# Minibinder substitutions against a DUF2190 domain-containing protein

A tyrosine just ahead of a long run of glycines is the only aromatic residue at this site on the target, a DUF2190 domain-containing protein from Candidatus Pacearchaeota archaeon. The binder is an 89-residue minibinder with three helices and three strands. All structures and binding outcomes here are computed, not measured.

Target sequence: MPTIIYPPGGGGGGGSTASAVILSLTAGETIAVGDVVRLQLTAEGTAGRVLKAQANTPTDGNVVGVATTTAAADGDPVSVQVGGLPAIQFGASLAATSNGVPVYLDPTTSGRATLTAPNAVGQVVVHLGYLVGATGATPTPTVLWTLERIADL

Starting binder: MSEEELRELAREVAERAKEKGFGTVEAEFEEDGTVYISFYNEDGEFIAEFQLSSKEMLERFVEIVAEAESIWELILMYVRSLLRAMRQL

Modelled complex:
Amino acid sequence: MPTIIYPPGGGGGGGSTASAVILSLTAGETIAVGDVVRLQLTAEGTAGRVLKAQANTPTDGNVVGVATTTAAADGDPVSVQVGGLPAIQFGASLAATSNGVPVYLDPTTSGRATLTAPNAVGQVVVHLGYLVGATGATPTPTVLWTLERIADL
Amino acid sequence: MSEEELRELAREVAERAKEKGFGTVEAEFEEDGTVYISFYNEDGEFIAEFQLSSKEMLERFVEIVAEAESIWELILMYVRSLLRAMRQL
Repeated sequence: MPTIIYPPGGGGGGGSTASAVILSLTAGETIAVGDVVRLQLTAEGTAGRVLKAQANTPTDGNVVGVATTTAAADGDPVSVQVGGLPAIQFGASLAATSNGVPVYLDPTTSGRATLTAPNAVGQVVVHLGYLVGATGATPTPTVLWTLERIADL
Repeated sequence: MSEEELRELAREVAERAKEKGFGTVEAEFEEDGTVYISFYNEDGEFIAEFQLSSKEMLERFVEIVAEAESIWELILMYVRSLLRAMRQL
């Protein structure tokens, strides 16, 4: 008899989940809702777990999606949205006048998005999508997720 | 598409996963035709769960499991396949 487990936090988070596809994975570190995540390599620990992504190196820029649940520690389950309109952590609220602009993986702070494309040698330019849900009131606006790695600098 | 066809494909995923050393597979079949396939390592620890919303996706997933050389490659290939399908809708 198969045991089917849907973690209580595995469905829908702070973003739009009407058309979302959720991948249930295992975290390799503490992960918060809205963090942009990548796959952990064998050299880093248990391959296939997720860590916060960052555009500072080619490896850290291998984005898989956006966390919709929290993970308190390495080995904890985490739900990852891989399409649709995830709510993504920017670390600051963004004005509604910015809606429509391109969104990139942040090179400075892991797990975050930014509106400024990375431009330093060694960084990567990962286009996450387009800003949609900025209101000036939340640091986690929704983004139309299109995910494309544009360049390694 | 019949539930029997989906169950046959899920059994093929499980067979391929065993051959590749990816662990044990469990499947849940939803009334709307969606299949959830969960992977557990040999210690019984959860690795990942994949949503397969159509027979075509599940058929592709069988191929992905056969082609992937590791769990992280399996996850990446699934995500890339999903994003490609979503852009063609």

Each mutant is made from, and compared with, the working design, meaning the best binder so far. Substitutions are always in the binder, and target residues are labelled as such.

## Tyr78Lys

Tyr78, on helix 3, rests against target Leu23. With lysine here, predicted affinity falls sharply, and no reliable bound arrangement emerges. A charged, flexible side chain is probably a poor replacement for a broad ring covering a leucine.

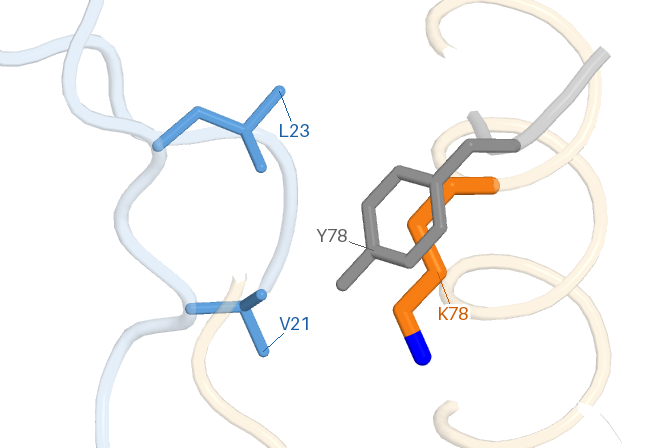
Tyr78Lys near target Val21 and Leu23, with the old side chain gray, the new one orange and target residues blue. Dashes in these pictures mark polar contacts in a single prediction; a bond that most other predictions lack is treated as absent in the text.

## Glu28Asp/Phe46Val/Ala48Leu/Glu49Ile

Glu28, on strand 1, hydrogen-bonds to target Tyr6, and loop residue Phe46 lies against target Ser24 and Leu25. On strand 3, Ala48 grazes the same pair, while Glu49 pairs backbones with target Ser24. The combination is predicted to impair binding severely. The mutant cannot be placed with confidence, and no single substitution can be blamed.

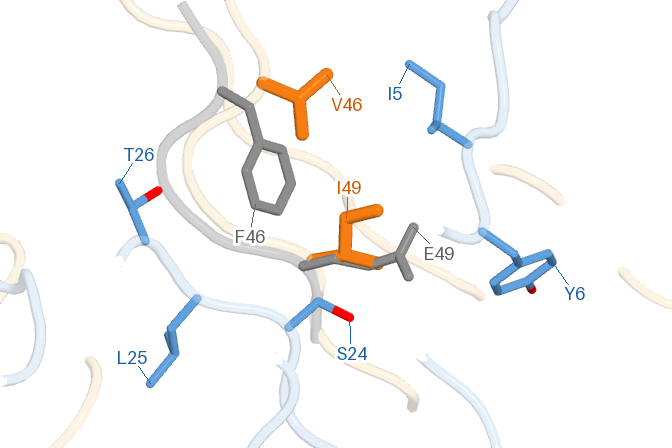
Glu49Ile and Phe46Val, overlaid on the working design's pose, with target Ile5, Tyr6 and Ser24 to Thr26.

## Glu30Leu

Glu30, on strand 1, only brushes target Tyr6. Predicted affinity is essentially unchanged, and the substitution is not kept. Leucine finds no lasting partner, which suggests that this pose offers it little to bury against.

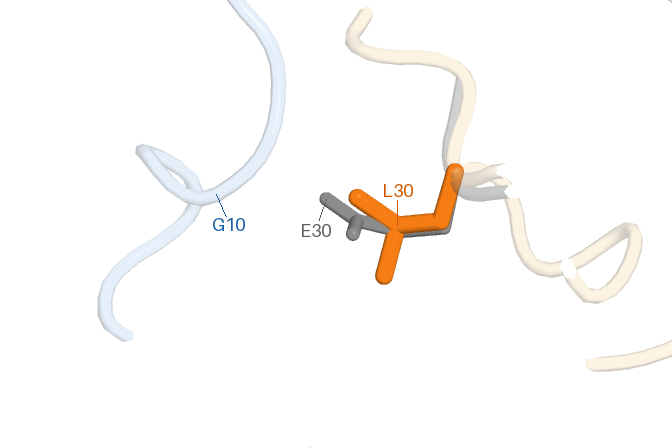
Glu30Leu near target Gly10, with the previous binder overlaid on the new pose.

## Ile71Val

Ile71, on helix 3, makes marginal contact with target Ala47 and Gly48. Valine leaves predicted affinity about level, so isoleucine stays. The shorter side chain loses those contacts, which apparently contribute little.

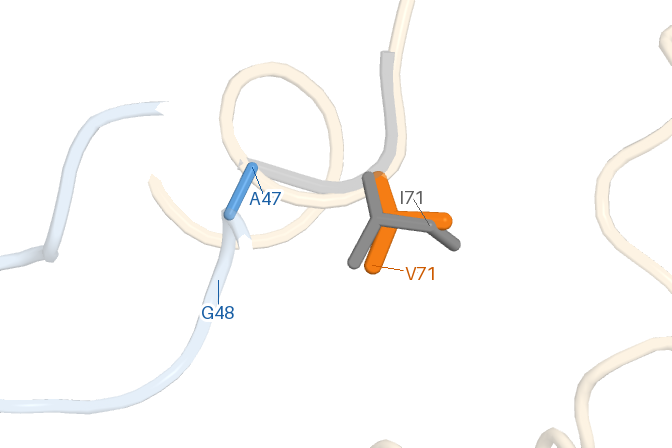
Ile71Val beside target Ala47 and Gly48.

## Glu28Met/Glu45Asp/Phe50Ile/Leu83Asn

Glu28 hydrogen-bonds to target Tyr6, and loop residue Glu45 grazes target Arg49. Phe50 on strand 3 meets target Leu23, and Leu83 on helix 3 meets target Leu147. This set is expected to reduce affinity.

Met28 now lies against target Pro7 and Pro8, Ile50 keeps its partner, and Asn83 adds a hydrogen bond to target Trp145. However, binder Trp72 leaves target Leu39, and binder Ile75 leaves target Leu25 and Gly48. Looser seating of helix 3 may outweigh the gains.

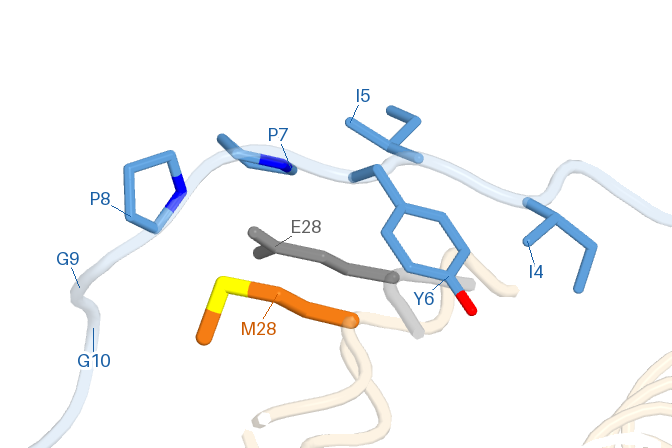
Glu28Met alongside target Ile4 to Gly10.

## Met57Asp

Met57, on helix 2, has no persistent contact with the target. Predicted affinity hardly moves, and methionine is retained. Aspartate has no partner either, but the pose shifts. Binder Glu45 gains a salt bridge to target Arg49 and binder Ile71 meets target Ala47, while binder Leu82 and Met86 lose contacts. These changes may cancel.

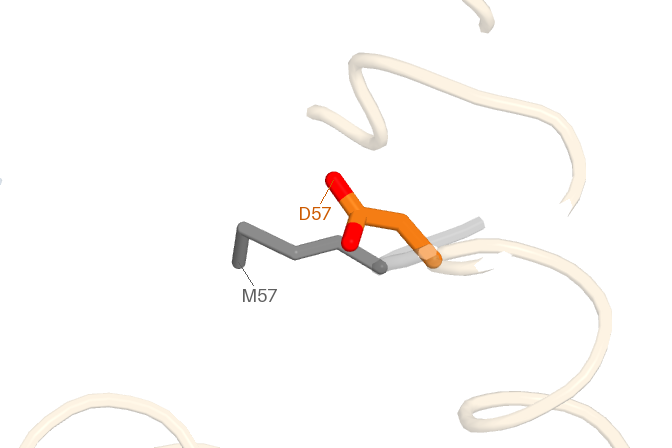
Met57Asp, with no target residue close enough to draw.

## Leu76Asn

Leu76, on helix 3, sits against target Leu39. With asparagine, predicted affinity rises sharply, and this mutant becomes the working design.

Asn76 itself scarcely reaches that leucine. Instead, binder Trp72 gains a hydrogen bond to the backbone of target Leu39, and binder Leu83 meets target Val82. The benefit seems indirect: a smaller, polar side chain may let the rest of the helix settle more favorably.

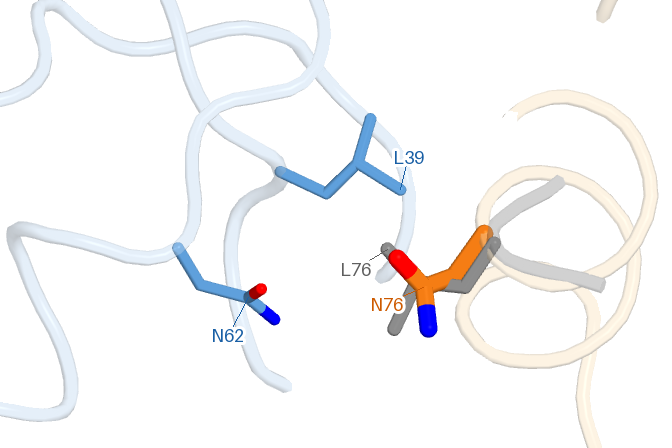
Leu76Asn with target Leu39 and Asn62.

## Trp72Glu

Trp72, on helix 3, contacts target Leu39 and Leu41 and hydrogen-bonds to the former's backbone. Glutamate is predicted to improve binding and is carried forward.

In a shifted pose, Glu72 still touches both leucines and hydrogen-bonds to the side chain and backbone of target Thr42. Binder Ile71 meets target Ala47, although some contacts elsewhere lapse. Glutamate plausibly suits this spot because its methylene groups can lie against leucine while its carboxylate accepts hydrogen bonds.

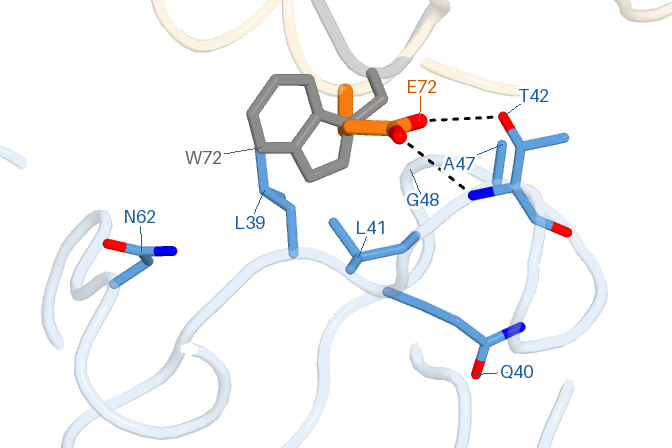
Trp72Glu with target Leu39 to Thr42, Ala47, Gly48 and Asn62.

## Tyr36Ile/Ala48Leu/Gln51Thr/Tyr78Gln

Tyr36 on strand 2 and Gln51 on strand 3 currently lack stable partners. Ala48 grazes target Ser24 and Leu25, and Tyr78 covers target Leu23. Predicted affinity is much lower for this mutant.

Gln78 loses the leucine contact, and the other new side chains gain nothing. The pose shifts, bringing binder Val79 to target Leu23 and taking binder Ile75 off target Leu25. Loss of the ring at 78 is a likely contributor, given Tyr78Lys, but it is not isolated here.

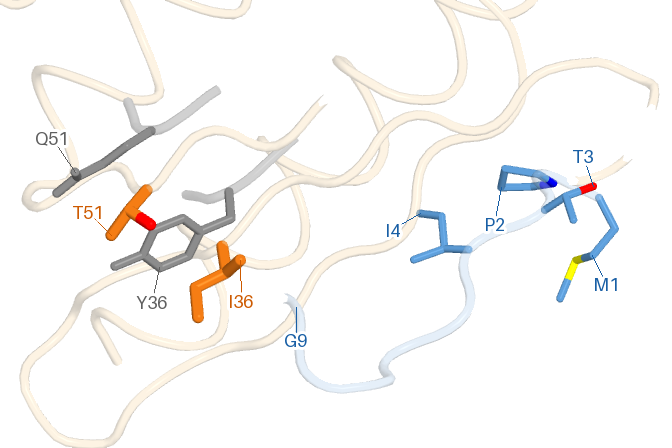
Gln51Thr and Tyr36Ile with target Met1 to Ile4 and Gly9.

## Phe29Leu/Ala48Met/Leu52Ile/Ser81Ala

Phe29 on strand 1, Leu52 on strand 3 and Ser81 on helix 3 make no sustained target contact, while Ala48 skims target Ser24 and Leu25. Together the substitutions are expected to enhance affinity, and all four enter the working design.

The pose changes, and Leu29 pairs backbones with target Thr3 while its side chain meets target Ile5. Helix 1 joins in, with binder Arg7 against target Ile5 and binder Arg11 and Ala14 against target Tyr6. The other substituted positions add no contacts. Holding the target's N-terminal strand may more than repay the loss of the binder's Glu45 salt bridge and some Ile75 packing, though no substitution can take sole credit.

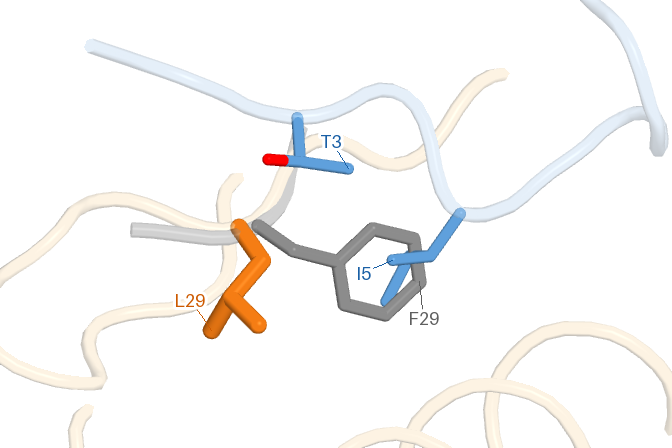
Phe29Leu with target Thr3 and Ile5, the previous binder overlaid on the new pose.

## Arg7Lys

Arg7, on helix 1, leans on target Ile5. Lysine gives about the same predicted affinity and is not adopted. It preserves the contact, probably because both residues offer isoleucine a long aliphatic stem.

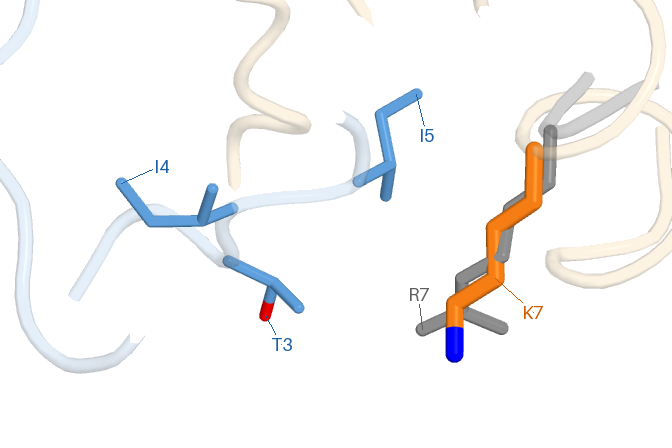
Arg7Lys near target Thr3, Ile4 and Ile5.

## Tyr36Val

Tyr36 now lies against target Ser16. The substitution has no clear effect on predicted affinity, so tyrosine remains. Valine loses that contact, binder Leu29 and Val35 disengage from target Ile5, and binder Gln51 loses its hydrogen bond to the backbone of target Ser19. These interactions appear dispensable.

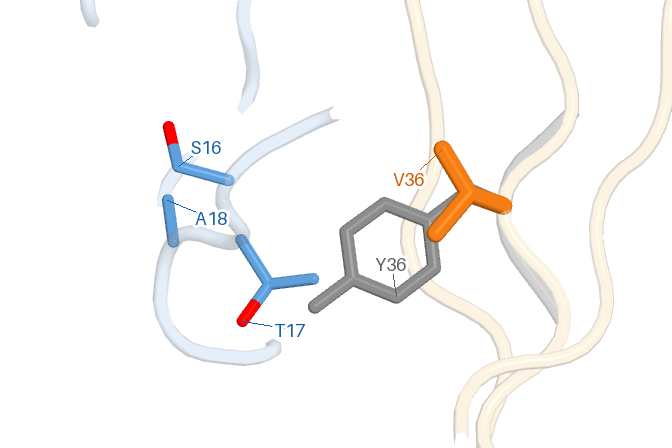
Tyr36Val near target Ser16, Thr17 and Ala18.

## Leu6Tyr/Glu28Ser/Phe46Val/Glu49His

Leu6, on helix 1, grazes target Ile5. Glu28 touches target Ile4 and hydrogen-bonds to the backbone of target Gly14. Phe46 runs along target Ser24 to Thr26, and Glu49 hydrogen-bonds to target Ser16 and Ser24. Predicted affinity falls steeply when all four are replaced.

His49 keeps the backbone pairing with target Ser24 but loses target Ser16. Ser28 and Val46 make only faint contacts, Tyr6 of the binder has no steady partner, and the shifted helix 1 loses contacts with target Ile5 and Tyr6. The glutamates may help hold the target's glycine-rich loop, but their individual roles are unresolved.

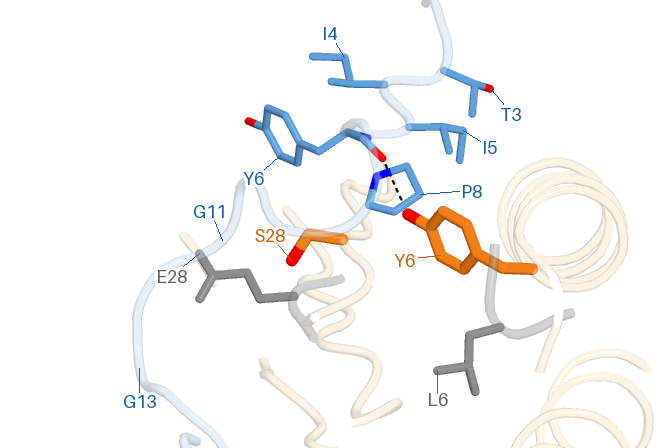
Glu28Ser and Leu6Tyr with target Thr3 to Tyr6, Pro8, Gly11 and Gly13.

## Phe46Met

Phe46 contacts target Ser24 and Leu25, and its backbone hydrogen-bonds to target Thr26. Predicted affinity holds steady with methionine, which is not kept. Met46 only brushes target Thr26, but binder Tyr36 gains a hydrogen bond to the backbone of target Thr17, and binder Phe50 meets target Leu23. These gains may compensate for the missing ring.

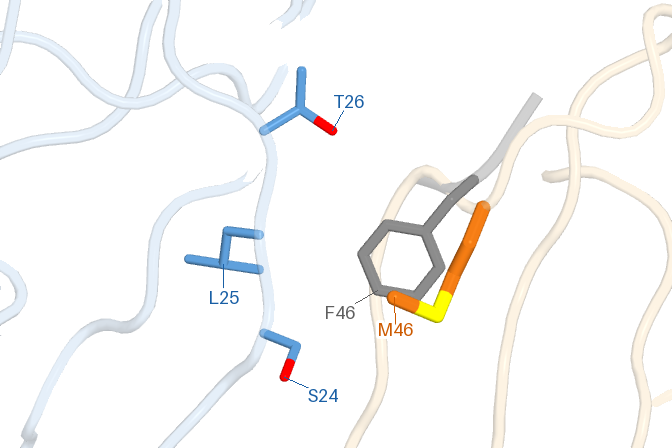
Phe46Met beside target Ser24, Leu25 and Thr26.

## Ile75Met

Ile75, on helix 3, presses against target Leu39. Methionine is expected to reduce affinity greatly. There is no dependable pose to inspect, but since both residues are hydrophobic, shape probably matters: compact, branched isoleucine may fit where a longer chain cannot.

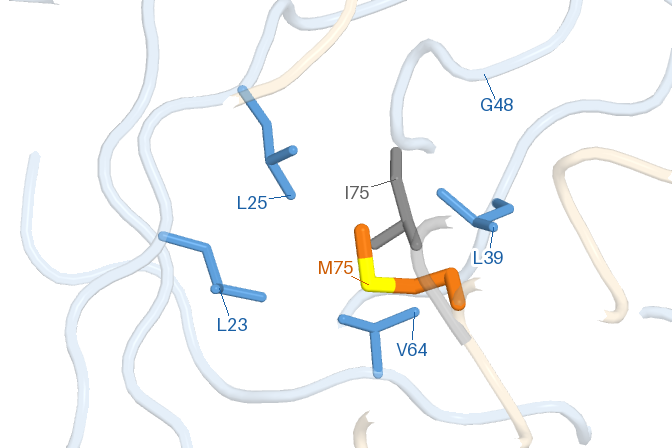
Ile75Met among target Leu23, Leu25, Leu39, Gly48 and Val64.

## Tyr36His

Tyr36 rests on target Ser16. With histidine, predicted affinity is comparable, and the working design stands. The smaller ring keeps that contact, although binder Gln51 lets go of target Ser19. Together with the valine result, this suggests a tolerant position.

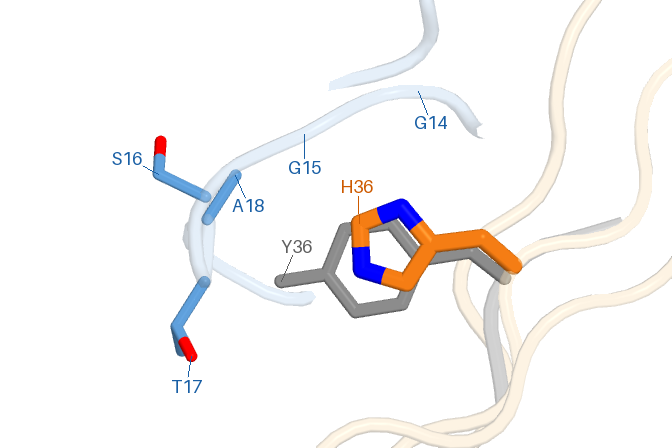
Tyr36His alongside target Gly14 to Ala18.

## Val79Tyr

Val79, on helix 3, contacts target Val82. Tyrosine is predicted to impair binding drastically, and the complex has no trustworthy pose. A large ring with a polar tip probably cannot fit the hydrophobic space that valine occupies.

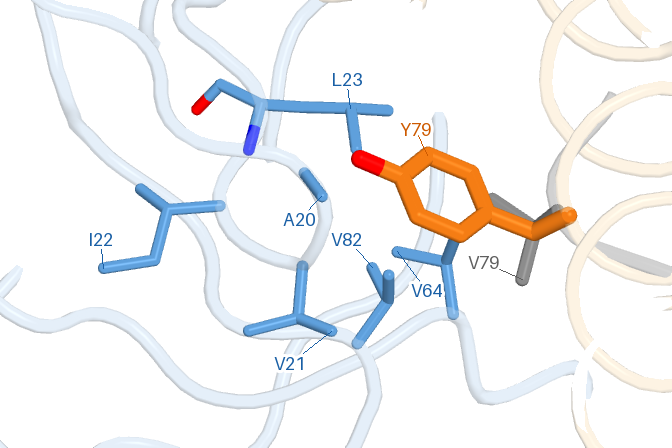
Val79Tyr, overlaid on the working design's pose, with target Ala20 to Leu23, Val64 and Val82.

## Glu3Ile

Glu3, on helix 1, lightly touches target Thr3 and Ile5. Predicted affinity stays much the same, so glutamate is retained. Isoleucine only skims target Ile5 and is probably too peripheral to add useful burial. Elsewhere, binder Glu30 gains a hydrogen bond to the backbone of target Ser16, while binder Leu29 and Gln51 lose some packing.

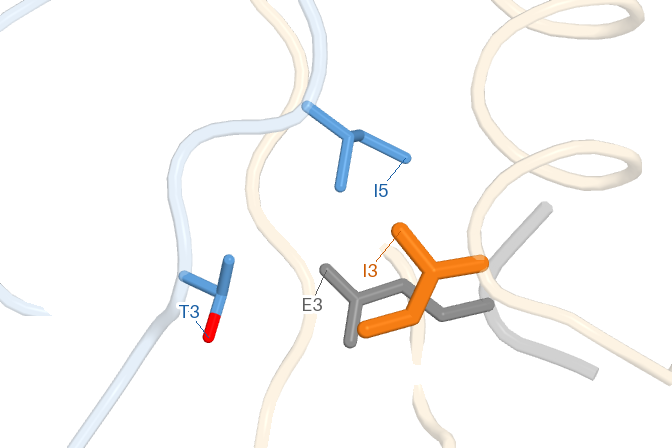
Glu3Ile near target Thr3 and Ile5.

## The resulting design

The best design overall carries Phe29Leu/Ala48Met/Leu52Ile/Trp72Glu/Leu76Asn/Ser81Ala. Its predicted affinity is much higher than that of the starting binder, and its interface is modelled with confidence.

Final binder: MSEEELRELAREVAERAKEKGFGTVEAELEEDGTVYISFYNEDGEFIMEFQISSKEMLERFVEIVAEAESIEELINMYVRALLRAMRQL

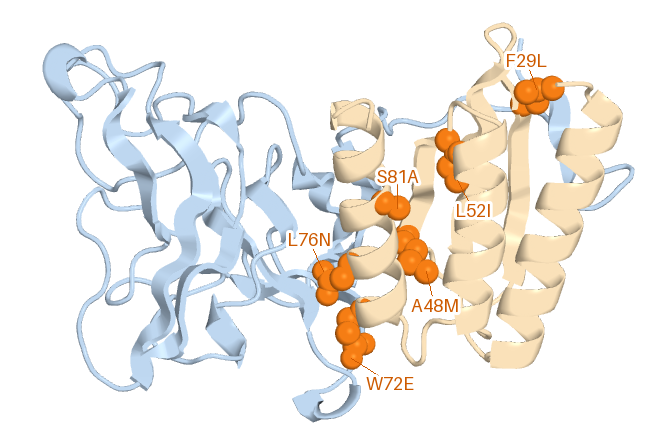
The whole final complex, with the target pale blue, the binder pale orange and side chains that differ from the start as orange spheres.

## What this target wants from a binder

The predictions favor a closely fitted hydrophobic face on binder helix 3: a branched Ile75 against target Leu39, an aromatic Tyr78 over target Leu23, and a small Val79 against target Val82. Beside that face they favor polar side chains, with asparagine in place of leucine at 76 and a glutamate at 72 that hydrogen-bonds to target Thr42.

They also favor a pose that engages two target strands through backbone hydrogen bonds. Binder Glu49 pairs with target Ser24, while binder Ala27 and Leu29 pair with the target's N-terminal strand and helix 1 covers target Ile5 and Tyr6. The substitutions at 29, 48, 52 and 81 are supported only as a group. Keeping glutamate at binder positions 28 and 49 is prudent, since every mutant replacing either has lower predicted affinity, though always alongside other substitutions.

Binder positions 3, 7, 30, 36, 46, 57 and 71 tolerate the single substitutions tried, without predicted gain. The clearest things to avoid are a positive charge at 78, a longer unbranched chain at 75 and a bulky ring at 79.